# Antibody mutations against a DUF2283 protein

A glutamate at the end of an acidic stretch of strand stands out on this target, a bacterial DUF2283 domain-containing protein. In the starting antibody Fv, two heavy-chain loops meet it.

Target: MKVHFDEKLDALYFHLDDSKIVESEEIQPGIIFDFNDQNQVVGIEIIQVRTRIPHANFKKIELEVS

Starting design: VH: QVQLVESGGGLVQPGGSLRLSCAASGFTFSKKLMSWVRQAPGKGLEWVSAISGRSGAPYYADSVKGRFTISRDNSKNTLYLQMNSLRAEDTAVYYCARSLILSLLSQDFDVWGQGTLVTVSS VL: QSALTQPASVSGSPGQSITISCTGTSSNIGAGDFVSWYQQHPGKAPKLMIYGVNDRPSGVSNRFSGSKSGNTASLTISGLQAGDEADYYCSSGTLGGPLAVFGTGTKVEIK

Here is the predicted structure of the unmutated complex.
Amino acid sequence: MKVHFDEKLDALYFHLDDSKIVESEEIQPGIIFDFNDQNQVVGIEIIQVRTRIPHANFKKIELEVS
Amino acid sequence: QVQLVESGGGLVQPGGSLRLSCAASGFTFSKKLMSWVRQAPGKGLEWVSAISGRSGAPYYADSVKGRFTISRDNSKNTLYLQMNSLRAEDTAVYYCARSLILSLLSQDFDVWGQGTLVTVSS
Amino acid sequence: QSALTQPASVSGSPGQSITISCTGTSSNIGAGDFVSWYQQHPGKAPKLMIYGVNDRPSGVSNRFSGSKSGNTASLTISGLQAGDEADYYCSSGTLGGPLAVFGTGTKVEIK
Repeated sequence: MKVHFDEKLDALYFHLDDSKIVESEEIQPGIIFDFNDQNQVVGIEIIQVRTRIPHANFKKIELEVS
Repeated sequence: QVQLVESGGGLVQPGGSLRLSCAASGFTFSKKLMSWVRQAPGKGLEWVSAISGRSGAPYYADSVKGRFTISRDNSKNTLYLQMNSLRAEDTAVYYCARSLILSLLSQDFDVWGQGTLVTVSS
Repeated sequence: QSALTQPASVSGSPGQSITISCTGTSSNIGAGDFVSWYQQHPGKAPKLMIYGVNDRPSGVSNRFSGSKSGNTASLTISGLQAGDEADYYCSSGTLGGPLAVFGTGTKVEIK
């Protein structure tokens, strides 16, 4: 899984799988799913991130694996 | 059956204004990121502006920022481009385009309209 | 503002294969696998031929294929046919920049 934040576009991208994306849909305001041909989510995009999380520090991300 | 139809092009003087419309049909318009892409006569393609589906987040090329305003009316399945302070270099065919994949690193335009001509001339 | 660099023209004979190059930077083509190719016949809107470097939309012939190495993407047209005569544009997104940047365009000619 790859996580990418573009500060200028204020957008966060989660790459979940490498299978071919055939369609993207904004399922809720500012939340976009990328689908493969089996209707599985292979990517997630969040836009206008600072509006949602106004004090978040995306230069410091903590990953916890239990 | 998926269709985009642009309108509103014409002749306008430098400094003038023009509003383009794009009527969409055959898909769920509110779920898709939409763009304007232009092509000056005899030249290549240039991305102008985009707007997200439900949130309506706008994005602009530097060449048009502050002069152009993209908007959408999801109840009418219509995309708009308000163009102000027009210049000769804005002369182009303006295409409405739909993104297949919404990645802010790439816009894969799978559906295009036939374009509407904007001519900015004295 | 910077266009991706393509040759002005490429020519080939019917049945041959040709390759069109598209060179950008590490901030666009080199940033990810989000390269697209468009075909445009005179007076017509562009048509998406390739996305995601080498994925074809439904209805696009498998004679069209793409690849990428570093900051250079390529479109290959095999079995060249008269209907392939057109202008071809590559495109990519940009890190922290415009959502799409297009190439300078390549005219494909059948001799």

Every structure and every verdict on binding here comes from computation, not measurement. HC and LC mark the antibody's heavy and light chains, each numbered sequentially; unmarked residues, such as that glutamate, Glu26, are the target's. Each variant is compared with the template, the best design so far.

## 1. HC Gly53 to Leu

Q: What does leucine do here in CDR-H2?

A: The variant ranks far lower. The glycine backbone hydrogen-bonds to Glu26, whereas leucine yields no reliable model of the complex. There may be no room for a side chain.

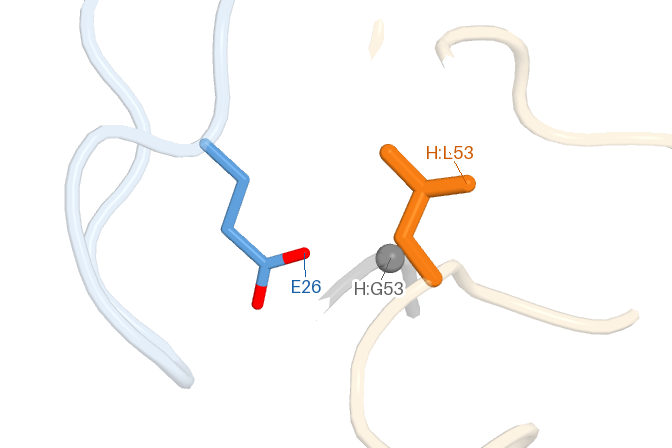
HC Gly53 to Leu beside Glu26, with the old residue gray, the new orange and the target's blue. The close-ups each come from a single predicted structure, whose polar contacts are dashed; the discussion ignores those that don't recur across predictions.

## 2. HC Ile101 to Phe, LC Leu95 to Arg

Q: How do these larger CDR3 residues fare together?

A: The ranking barely moves. HC Phe101 keeps isoleucine's contact with Ile21 and adds Val22 and Glu23. LC Arg95 rests on His4, which leucine only grazed, but brings positive charge near Lys2. Gains and costs may cancel.

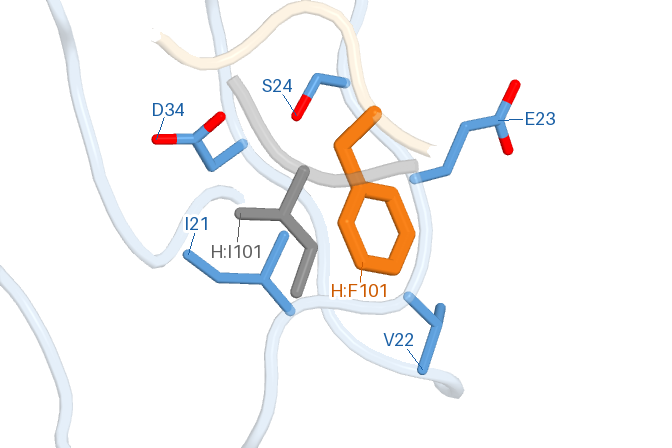
HC Ile101 to Phe, with Ile21, Val22 and Glu23.

## 3. LC Leu99 to Ile

Q: Does side-chain shape matter here in CDR-L3?

A: Predicted binding stays about level. Isoleucine gives up leucine's packing on Leu9, while HC Leu102 picks up Tyr13 and Asp34, possibly compensating.

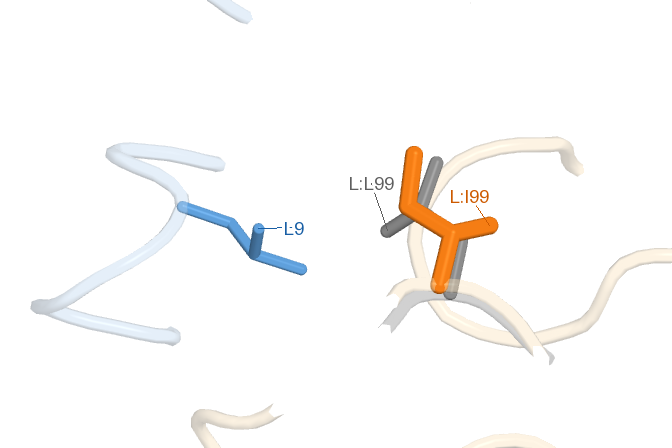
LC Leu99 to Ile, near Leu9.

## 4. HC Tyr59 to Ile, LC Asp55 to Asn

Q: What follows from mutating both CDR2 loops?

A: This pair ranks worse. In the template, HC Tyr59 lies against Leu9 and LC Asp55 against Lys20. The variant's placement is too uncertain to read contacts, and either mutation could be responsible.

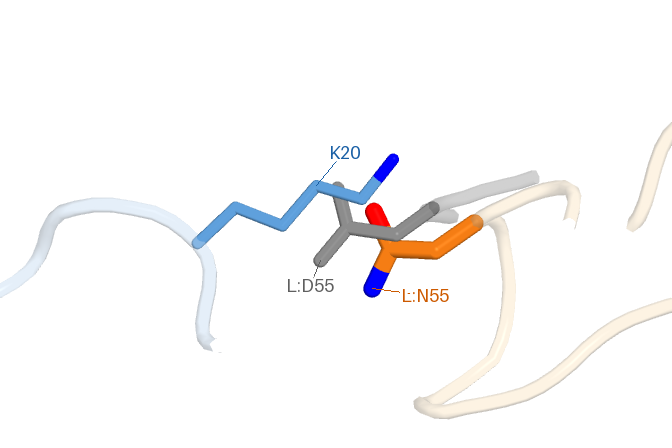
LC Asp55 to Asn, beside Lys20.

## 5. HC Ser52 to Leu

Q: What happens with a hydrophobic residue here in CDR-H2?

A: The modelled interaction is about as strong as before. Serine only brushes Glu26 and Ile47, while leucine packs against Ile32. HC Lys31 loses its links to Glu25 and Glu26, perhaps offsetting that gain.

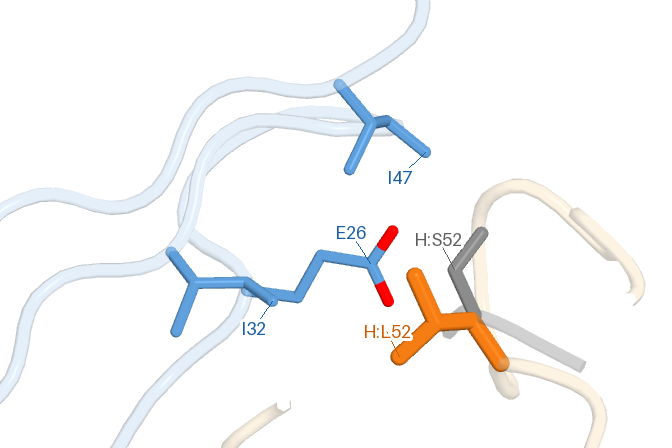
HC Ser52 to Leu, among Glu26, Ile32 and Ile47.

## 6. LC Gly97 to Trp

Q: How is a large ring received in CDR-L3?

A: It ranks about even with the template. Tryptophan settles on Leu9, which glycine hardly reached, but covering this residue further seems to add little.

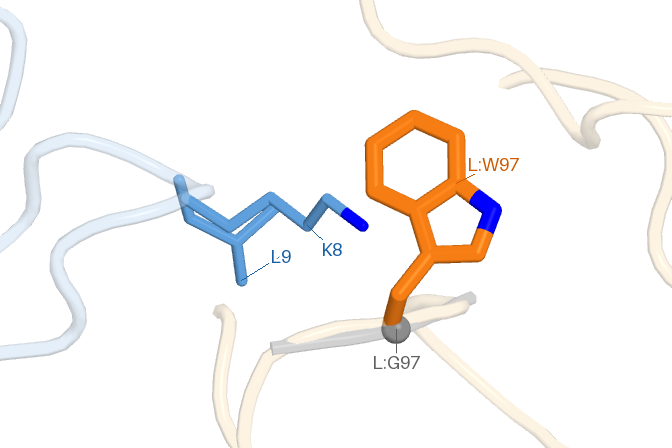
LC Gly97 to Trp, with Lys8 and Leu9.

## 7. HC Tyr59 to Gly, LC Asp55 to Asn

Q: What if glycine accompanies the asparagine?

A: The combination is predicted to diminish binding. No dependable model shows what becomes of the Leu9 and Lys20 contacts. As in variant 4, the aromatic ring and the negative charge go together, so their effects cannot be separated.

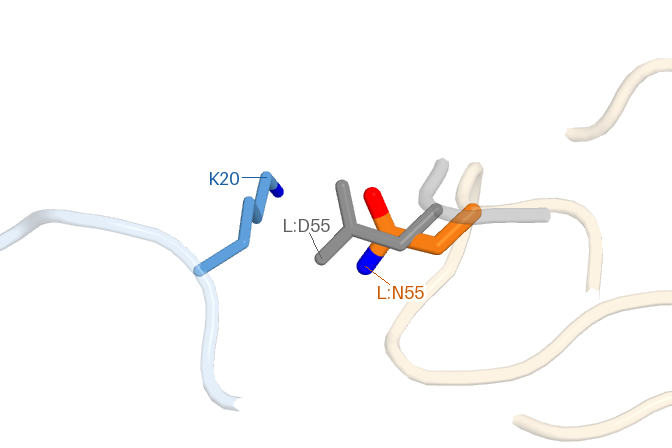
LC Asp55 to Asn, next to Lys20.

## 8. HC Ser55 to Ala

Q: What does removing this CDR-H2 hydroxyl do?

A: The variant ranks higher and becomes the template. Alanine loses serine's side-chain hydrogen bond to Glu26 but keeps the backbone bond and the packing on Pro29. A nonpolar group probably suits the proline's neighbourhood better.

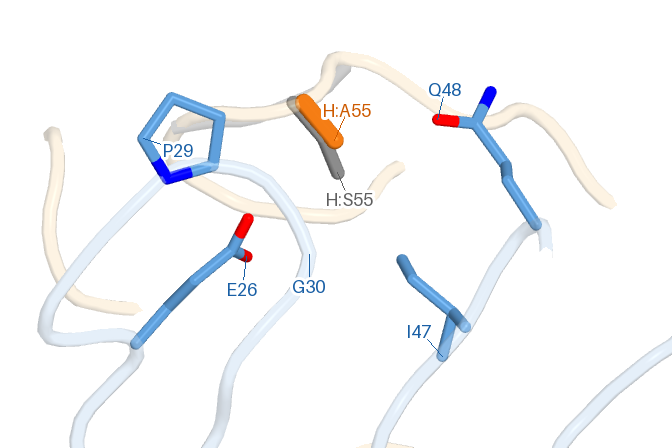
HC Ser55 to Ala, with Glu26, Pro29 and Gly30.

## 9. HC Ile101 to Thr, HC Ser103 to Lys

Q: How does a more polar CDR-H3 perform?

A: The modelled interaction gets stronger, and both mutations are carried forward. Threonine makes no lasting contact where isoleucine engaged Ile21 and Ser24. Lysine, replacing a serine that skimmed Glu45, packs against Tyr13 and hydrogen-bonds to it. Positive charge may suit this acidic surface, but neither mutation is tested alone.

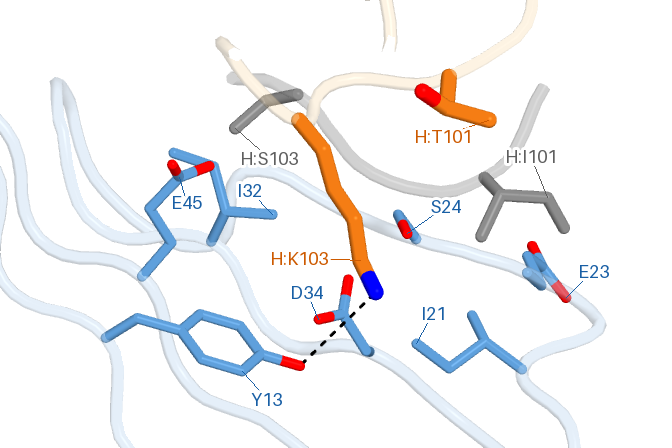
HC Ile101 to Thr and HC Ser103 to Lys, with Tyr13, Ile21, Ser24 and Glu45.

## 10. LC Pro98 to Thr

Q: What comes of replacing the CDR-L3 proline?

A: The design ranks lower. Neither residue touches the target consistently, so contacts do not explain this. Proline's rigidity may help shape the loop.

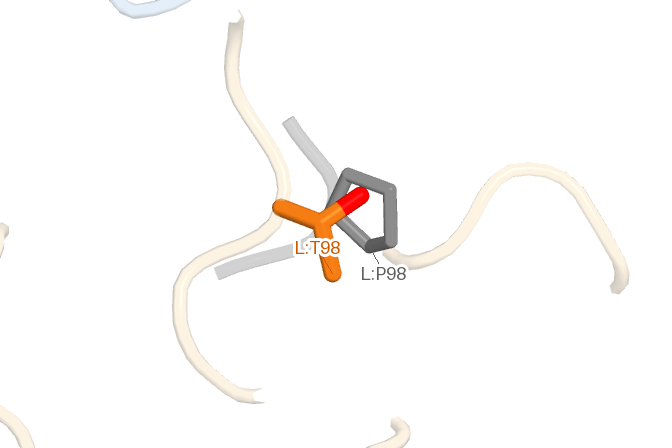
LC Pro98 to Thr, with no target residue close enough to draw.

## 11. HC Leu102 to Phe, LC Leu99 to Arg

Q: What if these two leucines are exchanged?

A: The rank is essentially unchanged. HC Phe102 keeps Ile32 and trades packing along Ser24 to Glu26 for Glu45, Ile47 and a backbone bond to Ser24. LC Arg99 lets go of Leu9. Contacts seem redistributed without net gain.

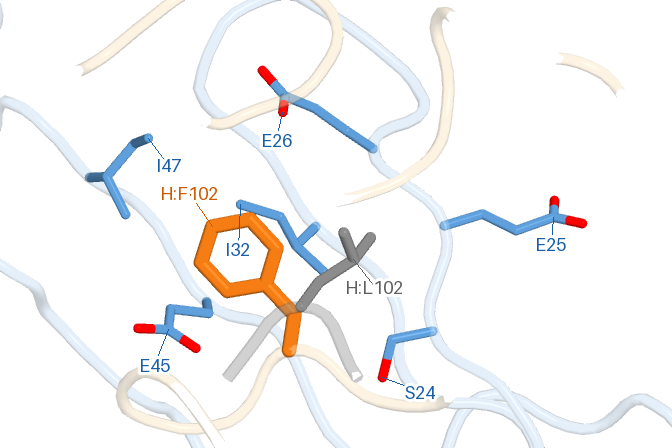
HC Leu102 to Phe, with Ser24, Glu26, Ile32, Glu45 and Ile47.

## 12. HC Arg54 to Ile

Q: How does isoleucine compare with arginine in CDR-H2?

A: It is predicted to boost binding greatly, giving a new template. Arginine's hydrogen bonds to the backbone of Glu26 and Ile27 disappear, but the residue's own backbone bond to Glu26 remains, as does packing on Glu26, Gln28 and Pro29. HC Lys31 regains the Glu25 salt bridge lost in variant 9. A compact hydrophobic group may cover this patch without the cost of burying a charge.

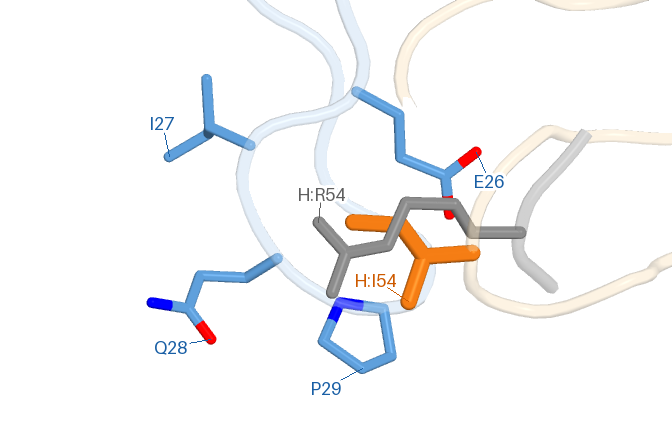
HC Arg54 to Ile, against Glu26, Ile27, Gln28 and Pro29.

## 13. LC Leu95 to Tyr

Q: What does an aromatic residue do here in CDR-L3?

A: The modelled interaction gets much weaker. Tyrosine packs on His4, where leucine only grazed His4 and Asp6, but CDR-H3 loses packing on Val22 and Ser24. The stiff ring may disturb that loop in a way the flexible arginine of variant 2 does not.

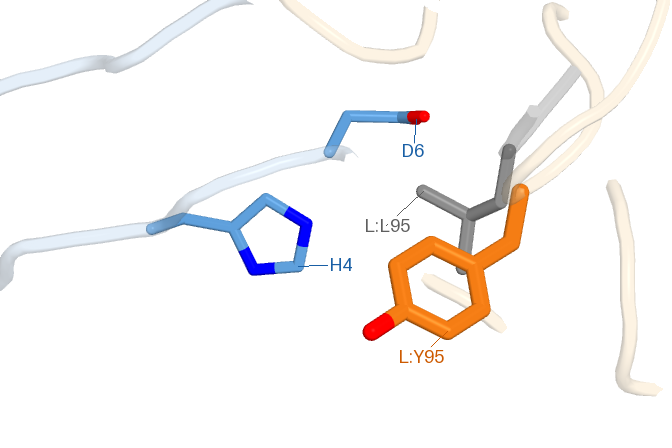
LC Leu95 to Tyr, with His4 and Asp6.

## 14. LC Asp55 to Tyr

Q: What happens when this CDR-L2 aspartate changes alone?

A: The variant ranks worse. Both residues lie against Lys20, but only aspartate complements its charge. Losing that attraction could also contribute in variants 4 and 7.

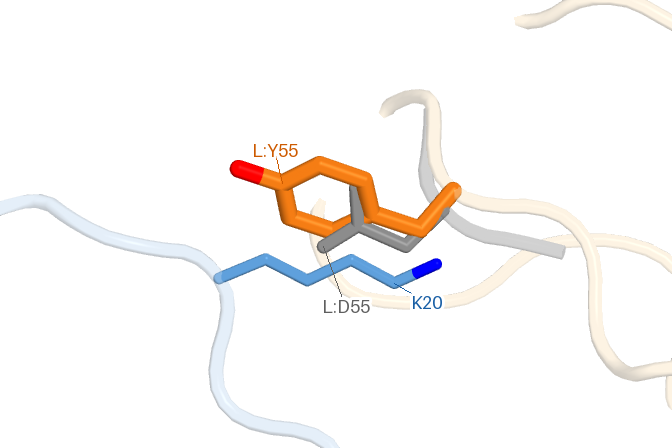
LC Asp55 to Tyr, beside Lys20.

## 15. HC Ala55 to Met

Q: What does a longer side chain do here in CDR-H2?

A: Predicted binding holds steady, and alanine stays. Methionine retains the Glu26 and Pro29 contacts and reaches Gly30, Ile47 and Gln48. Nonpolar character appears to matter more than size.

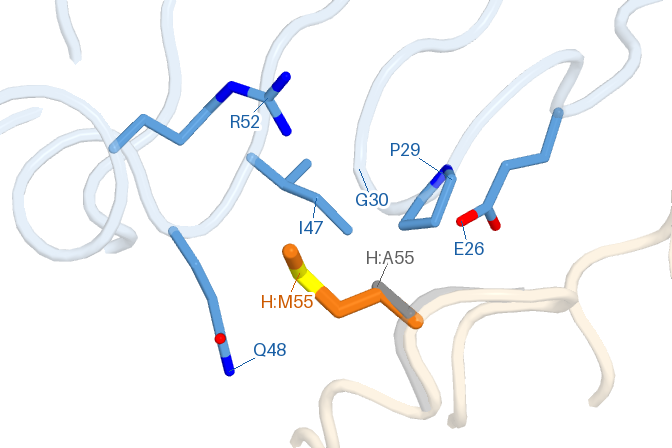
HC Ala55 to Met, with Glu26, Pro29, Gly30, Ile47 and Gln48.

## 16. HC Gly53 to Ser

Q: How does a small polar residue fare at this glycine?

A: It ranks far worse. A side-chain hydrogen bond to Glu26 replaces the backbone one, and HC Lys31 loses Glu25 and Glu26. Taken with variant 1, this suggests the loop needs glycine's small size or backbone freedom.

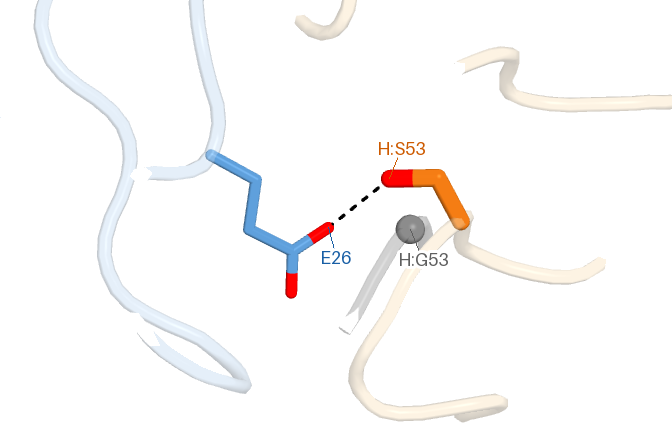
HC Gly53 to Ser, beside Glu26.

## 17. HC Leu104 to Pro

Q: What does proline do in CDR-H3?

A: The mutation is predicted to diminish binding sharply. Tyr13 packing survives, but leucine's His4 contact and backbone bond to Glu45 vanish. Proline has no amide hydrogen to donate and restricts the loop, which probably explains the drop.

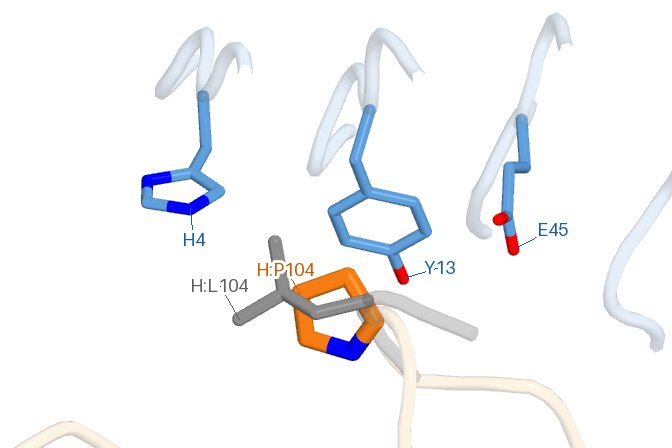
HC Leu104 to Pro, with His4, Tyr13 and Glu45.

## The final design

Variant 12 is the overall best, ranking far higher than the start with a confidently modelled interface. It carries four HC mutations: Arg54 to Ile, Ser55 to Ala, Ile101 to Thr and Ser103 to Lys.

Final design: VH: QVQLVESGGGLVQPGGSLRLSCAASGFTFSKKLMSWVRQAPGKGLEWVSAISGIAGAPYYADSVKGRFTISRDNSKNTLYLQMNSLRAEDTAVYYCARSLTLKLLSQDFDVWGQGTLVTVSS VL: QSALTQPASVSGSPGQSITISCTGTSSNIGAGDFVSWYQQHPGKAPKLMIYGVNDRPSGVSNRFSGSKSGNTASLTISGLQAGDEADYYCSSGTLGGPLAVFGTGTKVEIK

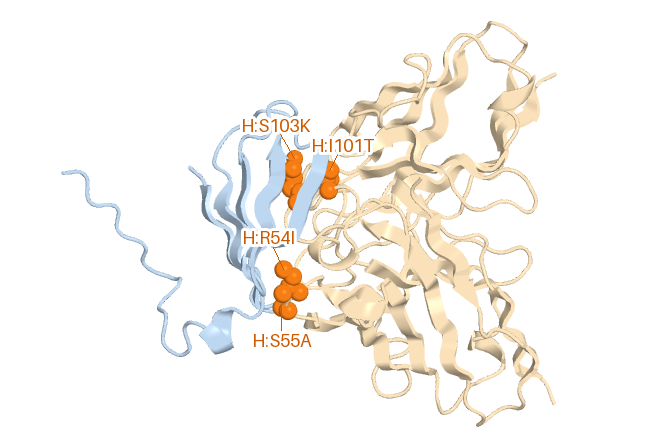
The final complex, with the target pale blue, the binder pale orange and mutated side chains as orange spheres.

## What the target wants

The predictions favor a CDR-H2 whose backbone holds Glu26, with glycine at HC 53, isoleucine at HC 54 and a nonpolar residue at HC 55 against Pro29. Nearby, HC Lys31 and HC Lys32 pair with Glu25 and Glu23, while LC Asp55 complements Lys20.

In CDR-H3, the favored design bonds its backbone to Ser24 and Glu45. HC Leu102, HC Leu104 and HC Leu105 supply hydrophobic cover for Ile32, Tyr13 and Ile47. HC Thr101 and HC Lys103 are supported only as a pair.

The predictions argue against a side chain at HC 53, proline at HC 104, tyrosine at LC 95, threonine at LC 98 and removing the charge at LC 55. Extra contacts alone, as at HC 52 or LC 97, bring no predicted gain.